# Side-chain preferences of a minibinder for a sigma-70 region 3 domain-containing protein

A phenylalanine projects from one helix of the target, an RNA polymerase sigma-70 region 3 domain-containing protein from Lachnospiraceae. Valine, alanine, histidine and isoleucine side chains follow it along the helix, and several glutamates border the site. The binder is a helical miniprotein of 80 residues.

Target sequence: MYMDERQKAKLTEEFMPLAMKIAAEMDDGTIPIEDLTQEAFVGLVAGLHILSQYEEKLEGISLGSTLERAIREQILIAQEEQKALAKRDDQLLVQVELLNRSINALTESLGTKPTIDEVANDMGVPQDTVIEILKLMGETLPEGDAYKENREYWADNPALRKFME

Starting binder sequence: MSKKEREEILFYKQVGRIVEIVQGDDEWKERLMKMTEEERDKELQKIMDKENFTPRARFFMRKYVKAVLRQLREVREAES

The two are predicted to dock like this:
């Protein structure tokens, strides 16, 4: 054991108001304030852990200033992670729209439902890109490659039935 | 004591336990730093199952370990 648990618990209680203040200050609406407060708490406890291990190397450094930095960093990372997830979701929605437009256009021109290969060619992407979009929409795809050439696959696919109505 | 108050007490007790586990093993932390995130999650899952941590404590542990490892890297880089 490298550090005193009582001291860490006492300092956690002492600096919790700082963590709450920083969470409120940094709230940009990306993450609910309750979750941001939790992230601030993680940053505080992790910062105390590091300070305890490197106390001599950090001598002359303000405890409050160092803990504030740890709290802010944790919050920024959580906000950046949430923004990346939101951007990925937006990109997926665009891909789903493009997929839907391609399927509809090909169905009209062919007079029948397209294959996955025909959709991929129309979109200008590899077949694997179309398959990945289908997987992210919640599809469980059959094993093997035969389904890729099967026009009836679309009729039995629960996720795609929503878009074909 | 309310159900919410009992849950808060349990949570902070489990946080204290998590801090003890992470604090007590520097070689383990070195191994964690070399793992992929998926491998690390599996390692942490074993510990959390053994300790019977609540979902809230499990969420804290994952975030806390990630934060400790990141800050440890930052300190080492500042020393170089």
């Amino acid at each position: 054991m490298y550090m005193d648990e009582r001291q860490k618990a006492k300092l956690t209680e002492e600096f919790m108001p700082l963590a709450m203040k920083i969470a409120a200050e940094m709230d940009d609406g990306t993450i609910p304030i309750e979750d941001l407060t939790q992230e601030a708490f993680v940053g505080l406890v992790a910062g105390l852990h590091i300070l305890s291990q490197y106390e001599e190397k950090l001598e002359g450094i303000s405890l409050g200033s160092t803990l504030e930095r740890a709290i802010r960093e944790q919050i920024l990372i959580a906000q950046e992670e949430q923004k990346a997830l939101a951007k990925r979701d937006d990109q997926l929605l665009v891909q789903v729209e493009l997929l839907n437009r391609s399927i509809n256009a090909l169905t009209e021109s062919l007079g029948t439902k397209p294959t996955i290969d025909e959709v991929a060619n129309d979109m200008g992407v590899p077949q694997d890109t179309v398959i990945e979009i289908l997987k992210l929409m919640g599809e469980t795809l059959p094993e093997g490659d035969a389904y890729k050439e099967n026009r009836e696959y679309w009729a039995d696919n629960p996720a795609l039935r929503k878009f074909m109505e | 004591m309310s159900k919410k108050e009992r849950e808060e007490i349990l949570f902070y007790k489990q946080v204290g336990r998590i801090v003890e586990i992470v604090q007590g093993d520097d070689e383990w932390k070195e191994r964690l730093m070399k793992m992929t995130e998926e491998e690390r999650d599996k390692e942490l899952q074993k510990i959390m199952d053994k300790e019977n941590f609540t979902p809230r404590a499990r969420f804290f542990m994952r975030k806390y370990v990630k934060a400790v490892l990141r800050q440890l890297r930052e300190v080492r880089e500042a020393e170089s």

All structures and binding effects described here are predictions, obtained by assessing computer-generated interfaces rather than by measurement. In the starting design, binder helix 1 meets target Phe41 and the target's amino terminus, while binder helix 4 runs along the site from target Gln38 to Lys57. Each step applies substitutions to the current lead, the best design so far, which is initially the starting sequence.

Step 1. If Gln23Phe + Arg70Leu is made in this binder, predicted binding to the target goes down sharply. Binder Gln23, in helix 1, rests against target Met1 and His49 and hydrogen-bonds to Lys8. Binder Arg70, in helix 4, forms a salt bridge with target Glu73, hydrogen-bonds to Gln74 and lies against Ile77. The variant cannot be placed reliably, perhaps because neither hydrophobic replacement can supply these polar interactions.

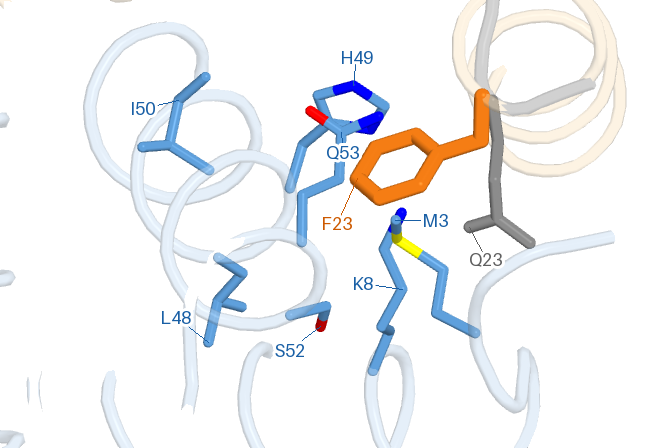
Gln23Phe overlaid on the earlier pose near target Lys8 and His49, with the old side chain gray, the new one orange and target residues blue. Each close-up shows one of several predicted models, with close polar atoms joined by dashes; some don't hold up in repeat predictions, and the text doesn't count them.

Step 2. According to the structural model, Lys29Ser + Ala67His greatly decreases binding to the target. Binder Lys29, in helix 2, only grazes target His49 and Gln53, and binder Ala67, in helix 4, sits just within reach of target Val42, Ala46 and Gln74. No dependable complex emerges. One reading is that histidine crowds a space suited to alanine, although the serine may also contribute.

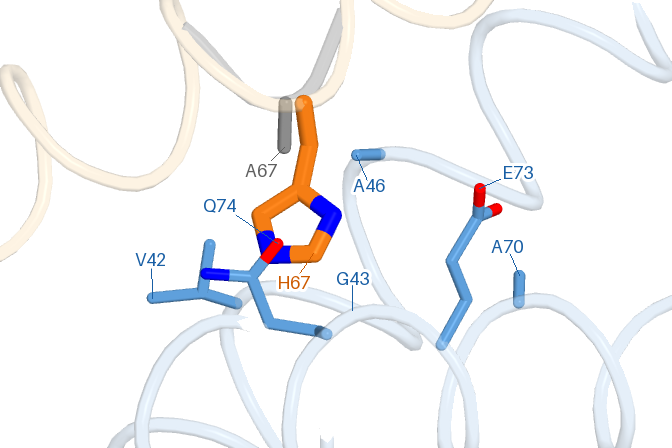
Ala67His overlaid on the earlier pose near target Val42, Ala46 and Gln74.

Step 3. Once the Phe59Glu + Phe60Met + Glu79Arg variant is considered, binding is expected to fall far below that of the current lead. Along helix 4, binder Phe59 meets target Gln38, binder Phe60 covers target Phe41, Val42 and Val45, and binder Glu79 pairs with target Lys57. The new contacts are uncertain, but removing aromatic surface and reversing a paired charge are both plausible costs.

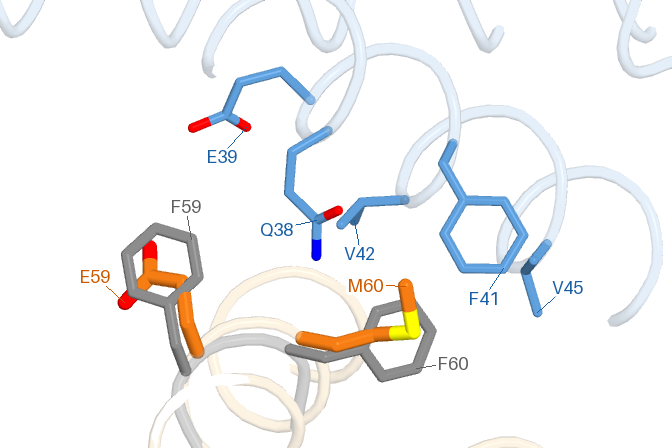
Phe60Met and Phe59Glu overlaid on the earlier pose near target Gln38, Phe41, Val42 and Val45.

Step 4. With Tyr64Arg + Ala67Tyr in place, the binder is predicted to underperform the current lead by a wide margin. Binder Tyr64, in helix 4, lays its ring over target Val45 and Ala46. Arginine would bring charge to this nonpolar patch, and tyrosine would add considerable bulk one turn away. Both explanations are inferences, since the variant has no well-defined placement.

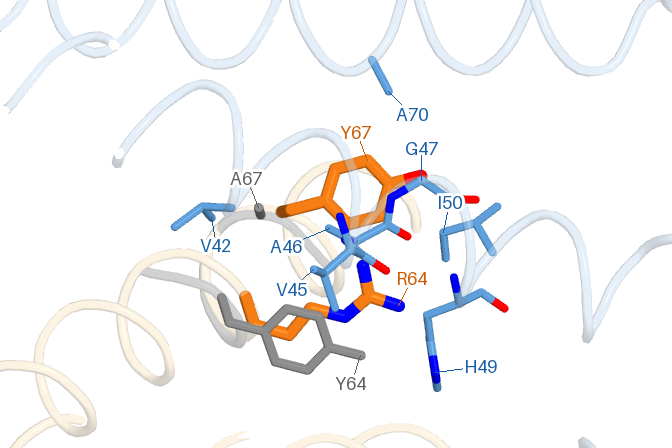
Tyr64Arg and Ala67Tyr overlaid on the earlier pose near target Val42, Val45 and Ala46.

Step 5. Making Lys29Tyr + Tyr64Lys + Ala67Leu in this binder sends predicted binding steeply down. The ring over target Val45 and Ala46 again gives way to a charged chain, binder Ala67 again grows, and the bound arrangement is unresolved. The recurrence suggests sensitivity in this part of helix 4, though the effect of the new tyrosine in helix 2 cannot be separated out.

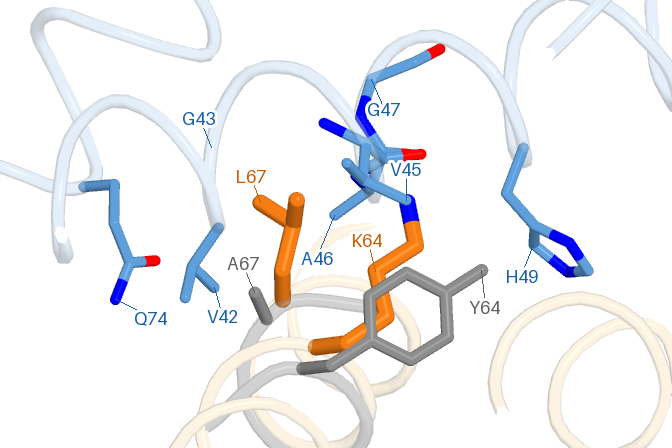
Tyr64Lys and Ala67Leu overlaid on the earlier pose near target Val45, Ala46 and Gln74.

Step 6. The structural model indicates that Phe11Ser + Tyr64Met strongly decreases binding. The binder gives up the helix 1 ring that meets target Phe41 and the helix 4 ring over target Val45 and Ala46, and its position becomes uncertain. Methionine is uncharged, so lost aromatic packing, at either position, is a likelier cause here than misplaced charge.

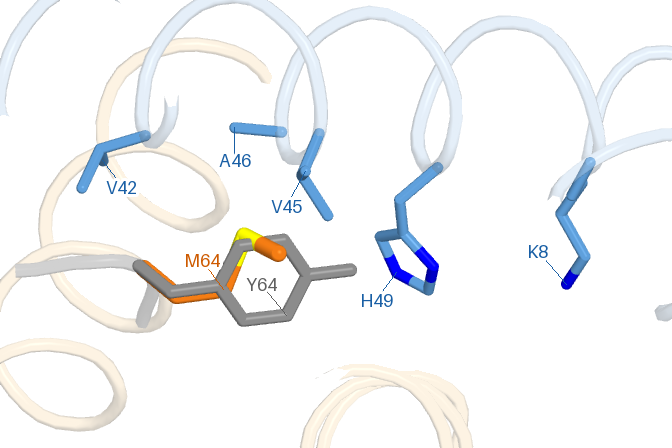
Tyr64Met with target Val42, Val45, Ala46 and His49.

Step 7. For the Val22Arg + Val68Leu variant, binding is expected to decrease relative to the current lead. Binder Val22, in helix 1, lightly brushes target His49, while binder Val68, in helix 4, sits against target Ala46 and His49. Both replacements are longer and may crowd the histidine, but the modelled complex is too uncertain to confirm this.

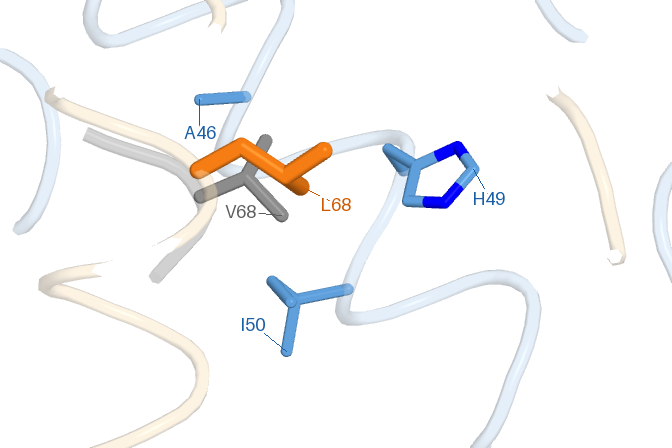
Val68Leu with target Ala46, His49 and Ile50.

Step 8. With Tyr12Ile + Gln23Asn + Glu74Lys in place, the modelled binder underperforms the current lead. In helix 1, Ile12 loses the tyrosine's contact with target Phe41, and the shorter Asn23 hydrogen-bonds to target His49 but no longer reaches Met1 or Lys8. In helix 4, binder Lys74 turns a like-charge approach to target Glu73 into a salt bridge. That pairing apparently fails to offset the losses in helix 1.

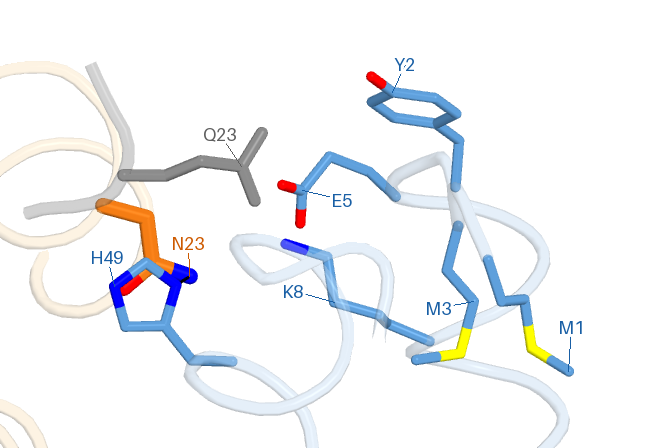
Gln23Asn with target Met1, Lys8 and His49.

Step 9. If Asp26Glu + Val75Leu is made in this binder, predicted binding goes up substantially. Binder Asp26, in helix 2, only skims target Gln53, whereas the longer glutamate hydrogen-bonds to target Tyr54. Near the end of helix 4, binder Leu75 keeps the valine's contact with target Tyr54 and extends to Lys57. Added reach with unchanged chemical character seems to suit this end of the site, although neither substitution can be credited alone. Both are carried forward in the current lead.

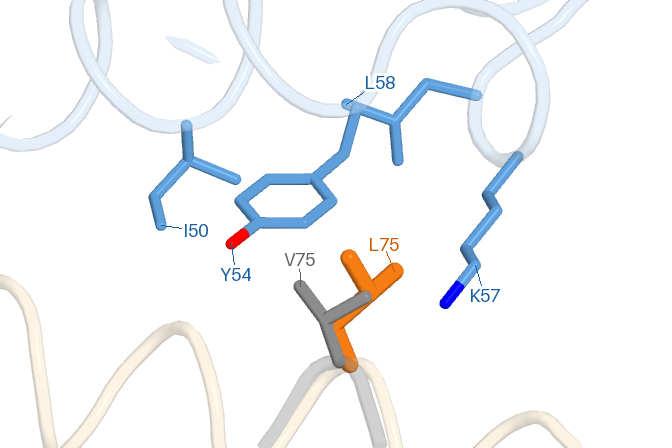
Val75Leu with target Ile50, Tyr54, Lys57 and Leu58.

Step 10. According to the structural model, Phe60Leu + Arg70Ala greatly decreases binding. The binder adopts a different pose, with its Leu60 against target Asp89 and Leu93 instead of the Phe41, Val42 and Val45 patch. Binder Ala70 retains none of the arginine's interactions with target Glu73, Gln74 and Ile77. The relocation suggests that one or both original side chains help to position helix 4.

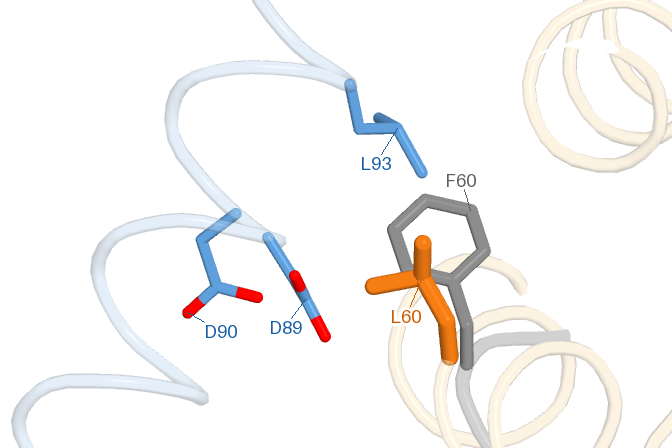
Phe60Leu near target Asp89, Asp90 and Leu93, with the earlier binder overlaid on the variant's pose.

Step 11. Once Phe11Val + Tyr64Leu + Glu74Gln is introduced, binding is expected to drop far below that of the current lead. Binder Leu64 touches target Val42, Val45 and Ala46 but lacks the packing and hydrogen bond that the lead's tyrosine makes with target His49. Neither Val11 nor Tyr12 of the binder holds target Phe41, and binder Gln74 scarcely meets target Glu73. The lost aromatic contacts probably outweigh any relief of charge repulsion.

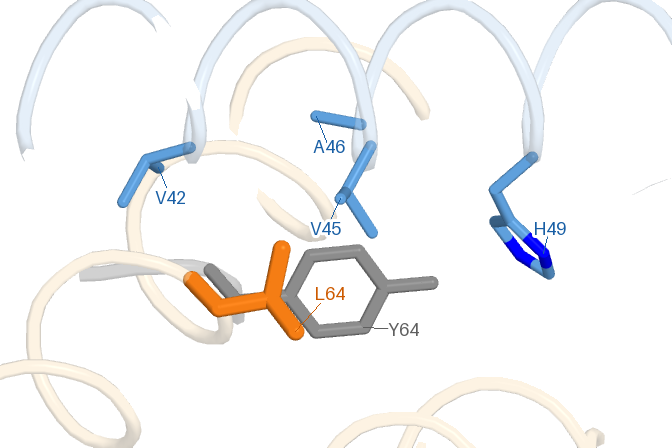
Tyr64Leu with target Val42, Val45, Ala46 and His49.

Step 12. With Lys63Met + Leu72Val + Glu79Asp in place, the binder is predicted to fall far short of the current lead. In helix 4, Met63 still touches target Glu39 but cannot form the lysine's salt bridges to Glu39 and Glu81. Binder Val72 withdraws from target Ile50 and Tyr54, and binder Asp79 from target Lys57. The pose also shifts, consistent with a need for both charge and reach along this helix.

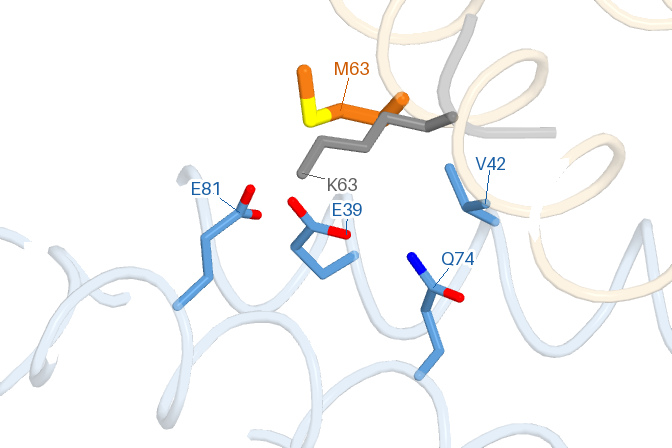
Lys63Met with target Glu39, Val42 and Glu81.

Step 13. If the binder receives Phe60Asn + Lys63Leu, computed binding goes down sharply. A polar amide replaces the ring over target Phe41, Val42 and Val45, while a hydrocarbon replaces the charge paired with target Glu39 and Glu81. No trustworthy placement results, plausibly because each side chain now mismatches the surface it would face.

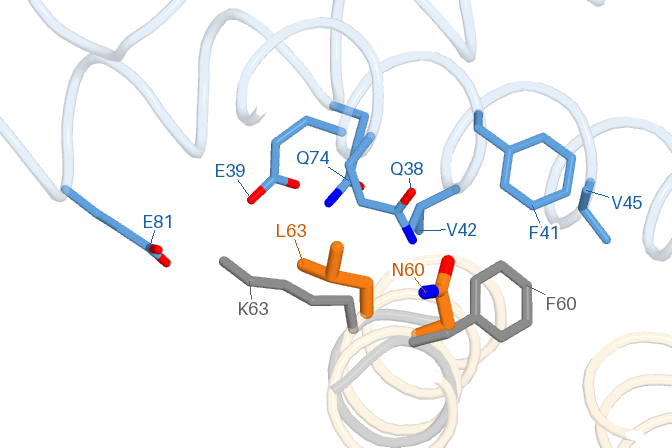
Lys63Leu and Phe60Asn overlaid on the earlier pose near target Glu39, Phe41, Val42 and Glu81.

Step 14. In the structural model, Phe60Tyr + Lys66Phe + Glu79Ile decreases binding. Binder Tyr60 keeps target Phe41 and Val42 but loses Val45, and binder Phe66, also in helix 4, forfeits the salt bridge to target Glu81. Binder Ile79 trades its predecessor's salt bridge for nonpolar contact with target Tyr54, Lys57 and Ile61. Meanwhile, binder Phe11, Tyr12 and Val15 all release target Phe41, so the gains at one end appear insufficient to repay the losses elsewhere.

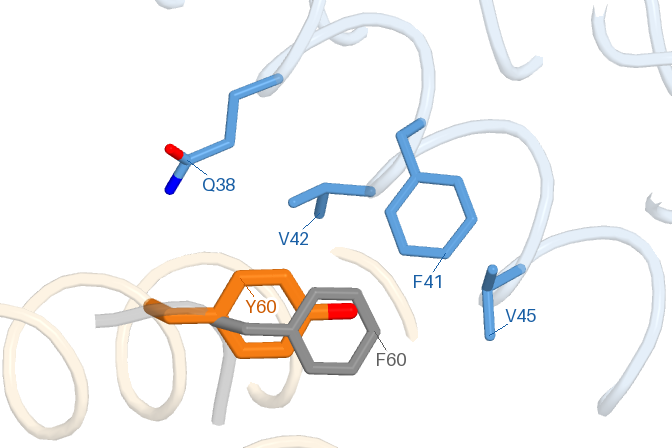
Phe60Tyr with target Gln38, Phe41, Val42 and Val45.

Step 15. Once the Tyr64His + Lys66Tyr variant is considered, binding is expected to decrease greatly relative to the current lead. Histidine offers a smaller, more polar ring to target Val45, Ala46 and His49, and tyrosine cannot reproduce the lysine's charge pairing with target Glu81. Either could be responsible, as the variant's bound geometry remains undetermined.

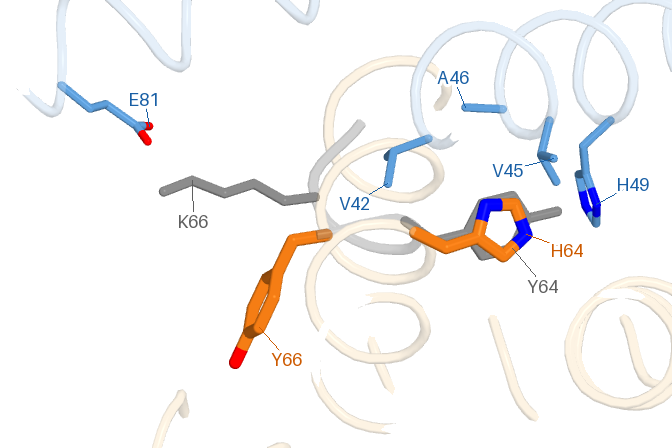
Tyr64His and Lys66Tyr with target Val45, Ala46, His49 and Glu81.

Step 16. With Phe59Lys + Tyr64Phe + Gln71Met in place, the binder is predicted to outperform the current lead. In helix 4, Gln71 of the lead rests only on target Ile50, whereas methionine spreads across Ala46, Gly47, Ile50 and Ala70. Binder Phe64 preserves the ring contacts with target Val45, Ala46 and His49, and binder Lys29 now hydrogen-bonds to that histidine in place of the lost hydroxyl. Binder position 59 stays peripheral, now near target Asp35, and binder Lys63 loses its bridge to target Glu81. Fuller nonpolar packing is a reasonable explanation, though no substitution is isolated. All three pass into the current lead.

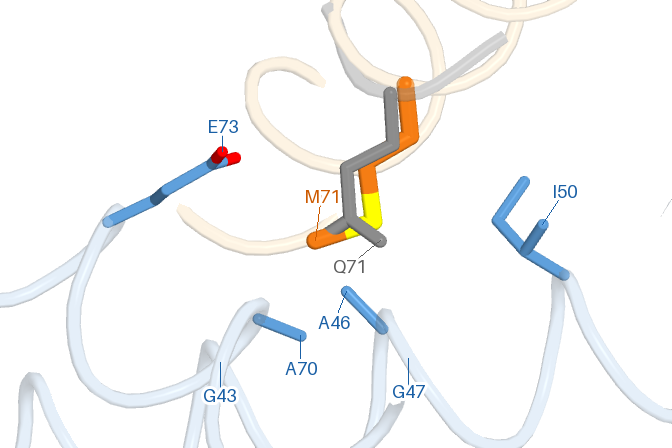
Gln71Met with target Ala46, Gly47, Ile50 and Ala70.

Step 17. If Gly16Ile + Arg76Lys is made in this binder, predicted binding stays about level. Neither position 16 in helix 1 nor position 76 in helix 4 makes lasting contact with the target before or after substitution, which probably explains the tolerance. The current lead is retained without these changes.

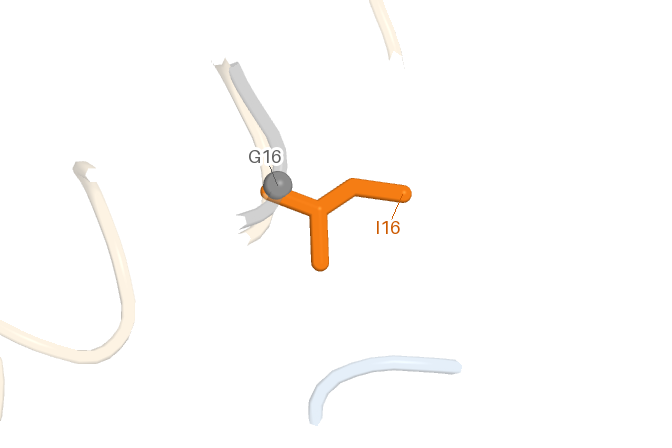
Gly16Ile, with no target residue near enough to be drawn.

Step 18. According to the structural model, Gly16Ile + Glu20Phe + Ala67Thr greatly decreases binding. In helix 1, Phe20 removes a like-charge approach to target Glu5 but keeps only a glancing contact with it. Binder Thr67 settles against target Ala46 and Gln74 and hydrogen-bonds to the latter. These contacts do not explain the decline. Because binder Ile16 stays clear of the target and is tolerated in step 17, suspicion falls on the other two substitutions.

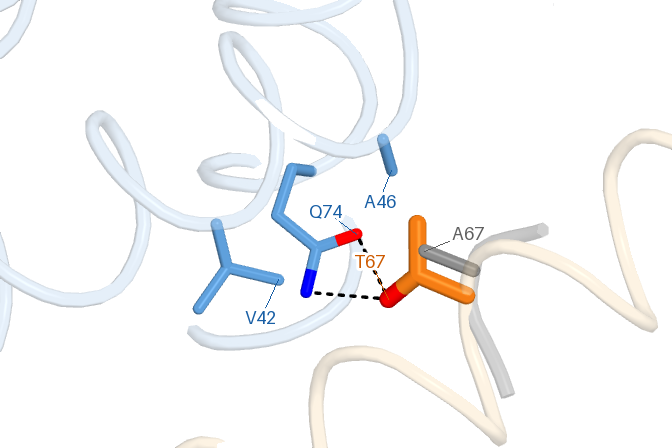
Ala67Thr with target Val42, Ala46 and Gln74.

The best design overall is that of step 16, which carries Asp26Glu + Phe59Lys + Tyr64Phe + Gln71Met + Val75Leu. Its interface is modelled with confidence, and it is predicted to bind far better than the starting design.

Final binder sequence: MSKKEREEILFYKQVGRIVEIVQGDEEWKERLMKMTEEERDKELQKIMDKENFTPRARKFMRKFVKAVLRMLRELREAES

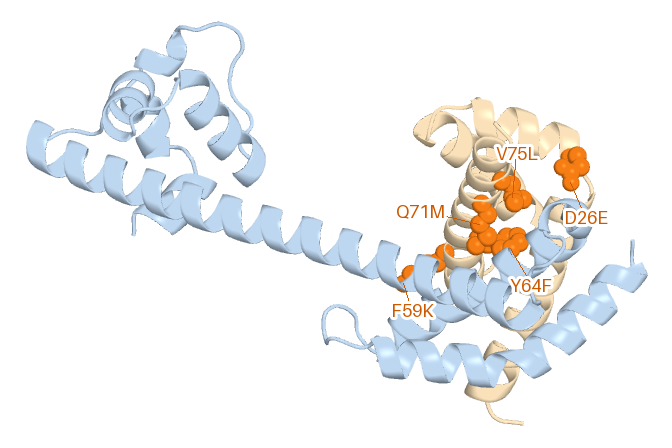
The whole final complex, with the target pale blue, the binder pale orange and the side chains that differ from the start as orange spheres.

The predictions favor a binder that covers the target's nonpolar strip, from Phe41 to Tyr54, with closely fitted hydrophobic side chains, although every preference is inferred from combined substitutions. Binder Phe11, Tyr12, Val15 and Phe60 gather around target Phe41, and a phenylalanine or tyrosine at binder position 64 covers target Val45, Ala46 and His49. Further along helix 4, the favored pattern is a small Ala67, a compact Val68, a flexible Met71 over target Gly47 and Ala70, and leucines at binder positions 72 and 75 against target Tyr54.

Around this core, the predictions favor long polar side chains. Binder Lys63, Lys66 and Arg70 pair with target Glu39, Glu81 and Glu73 respectively, and binder Glu79 pairs with target Lys57. In the final complex, binder Gln23, Glu26 and Lys29 hydrogen-bond to target Lys8, Gln53 and His49, in that order. The changes to avoid, on this computed evidence, are replacing binder Phe60, stripping the rings from positions 11, 12 or 64, enlarging Ala67, and shortening, neutralizing or reversing the side chains that form salt bridges.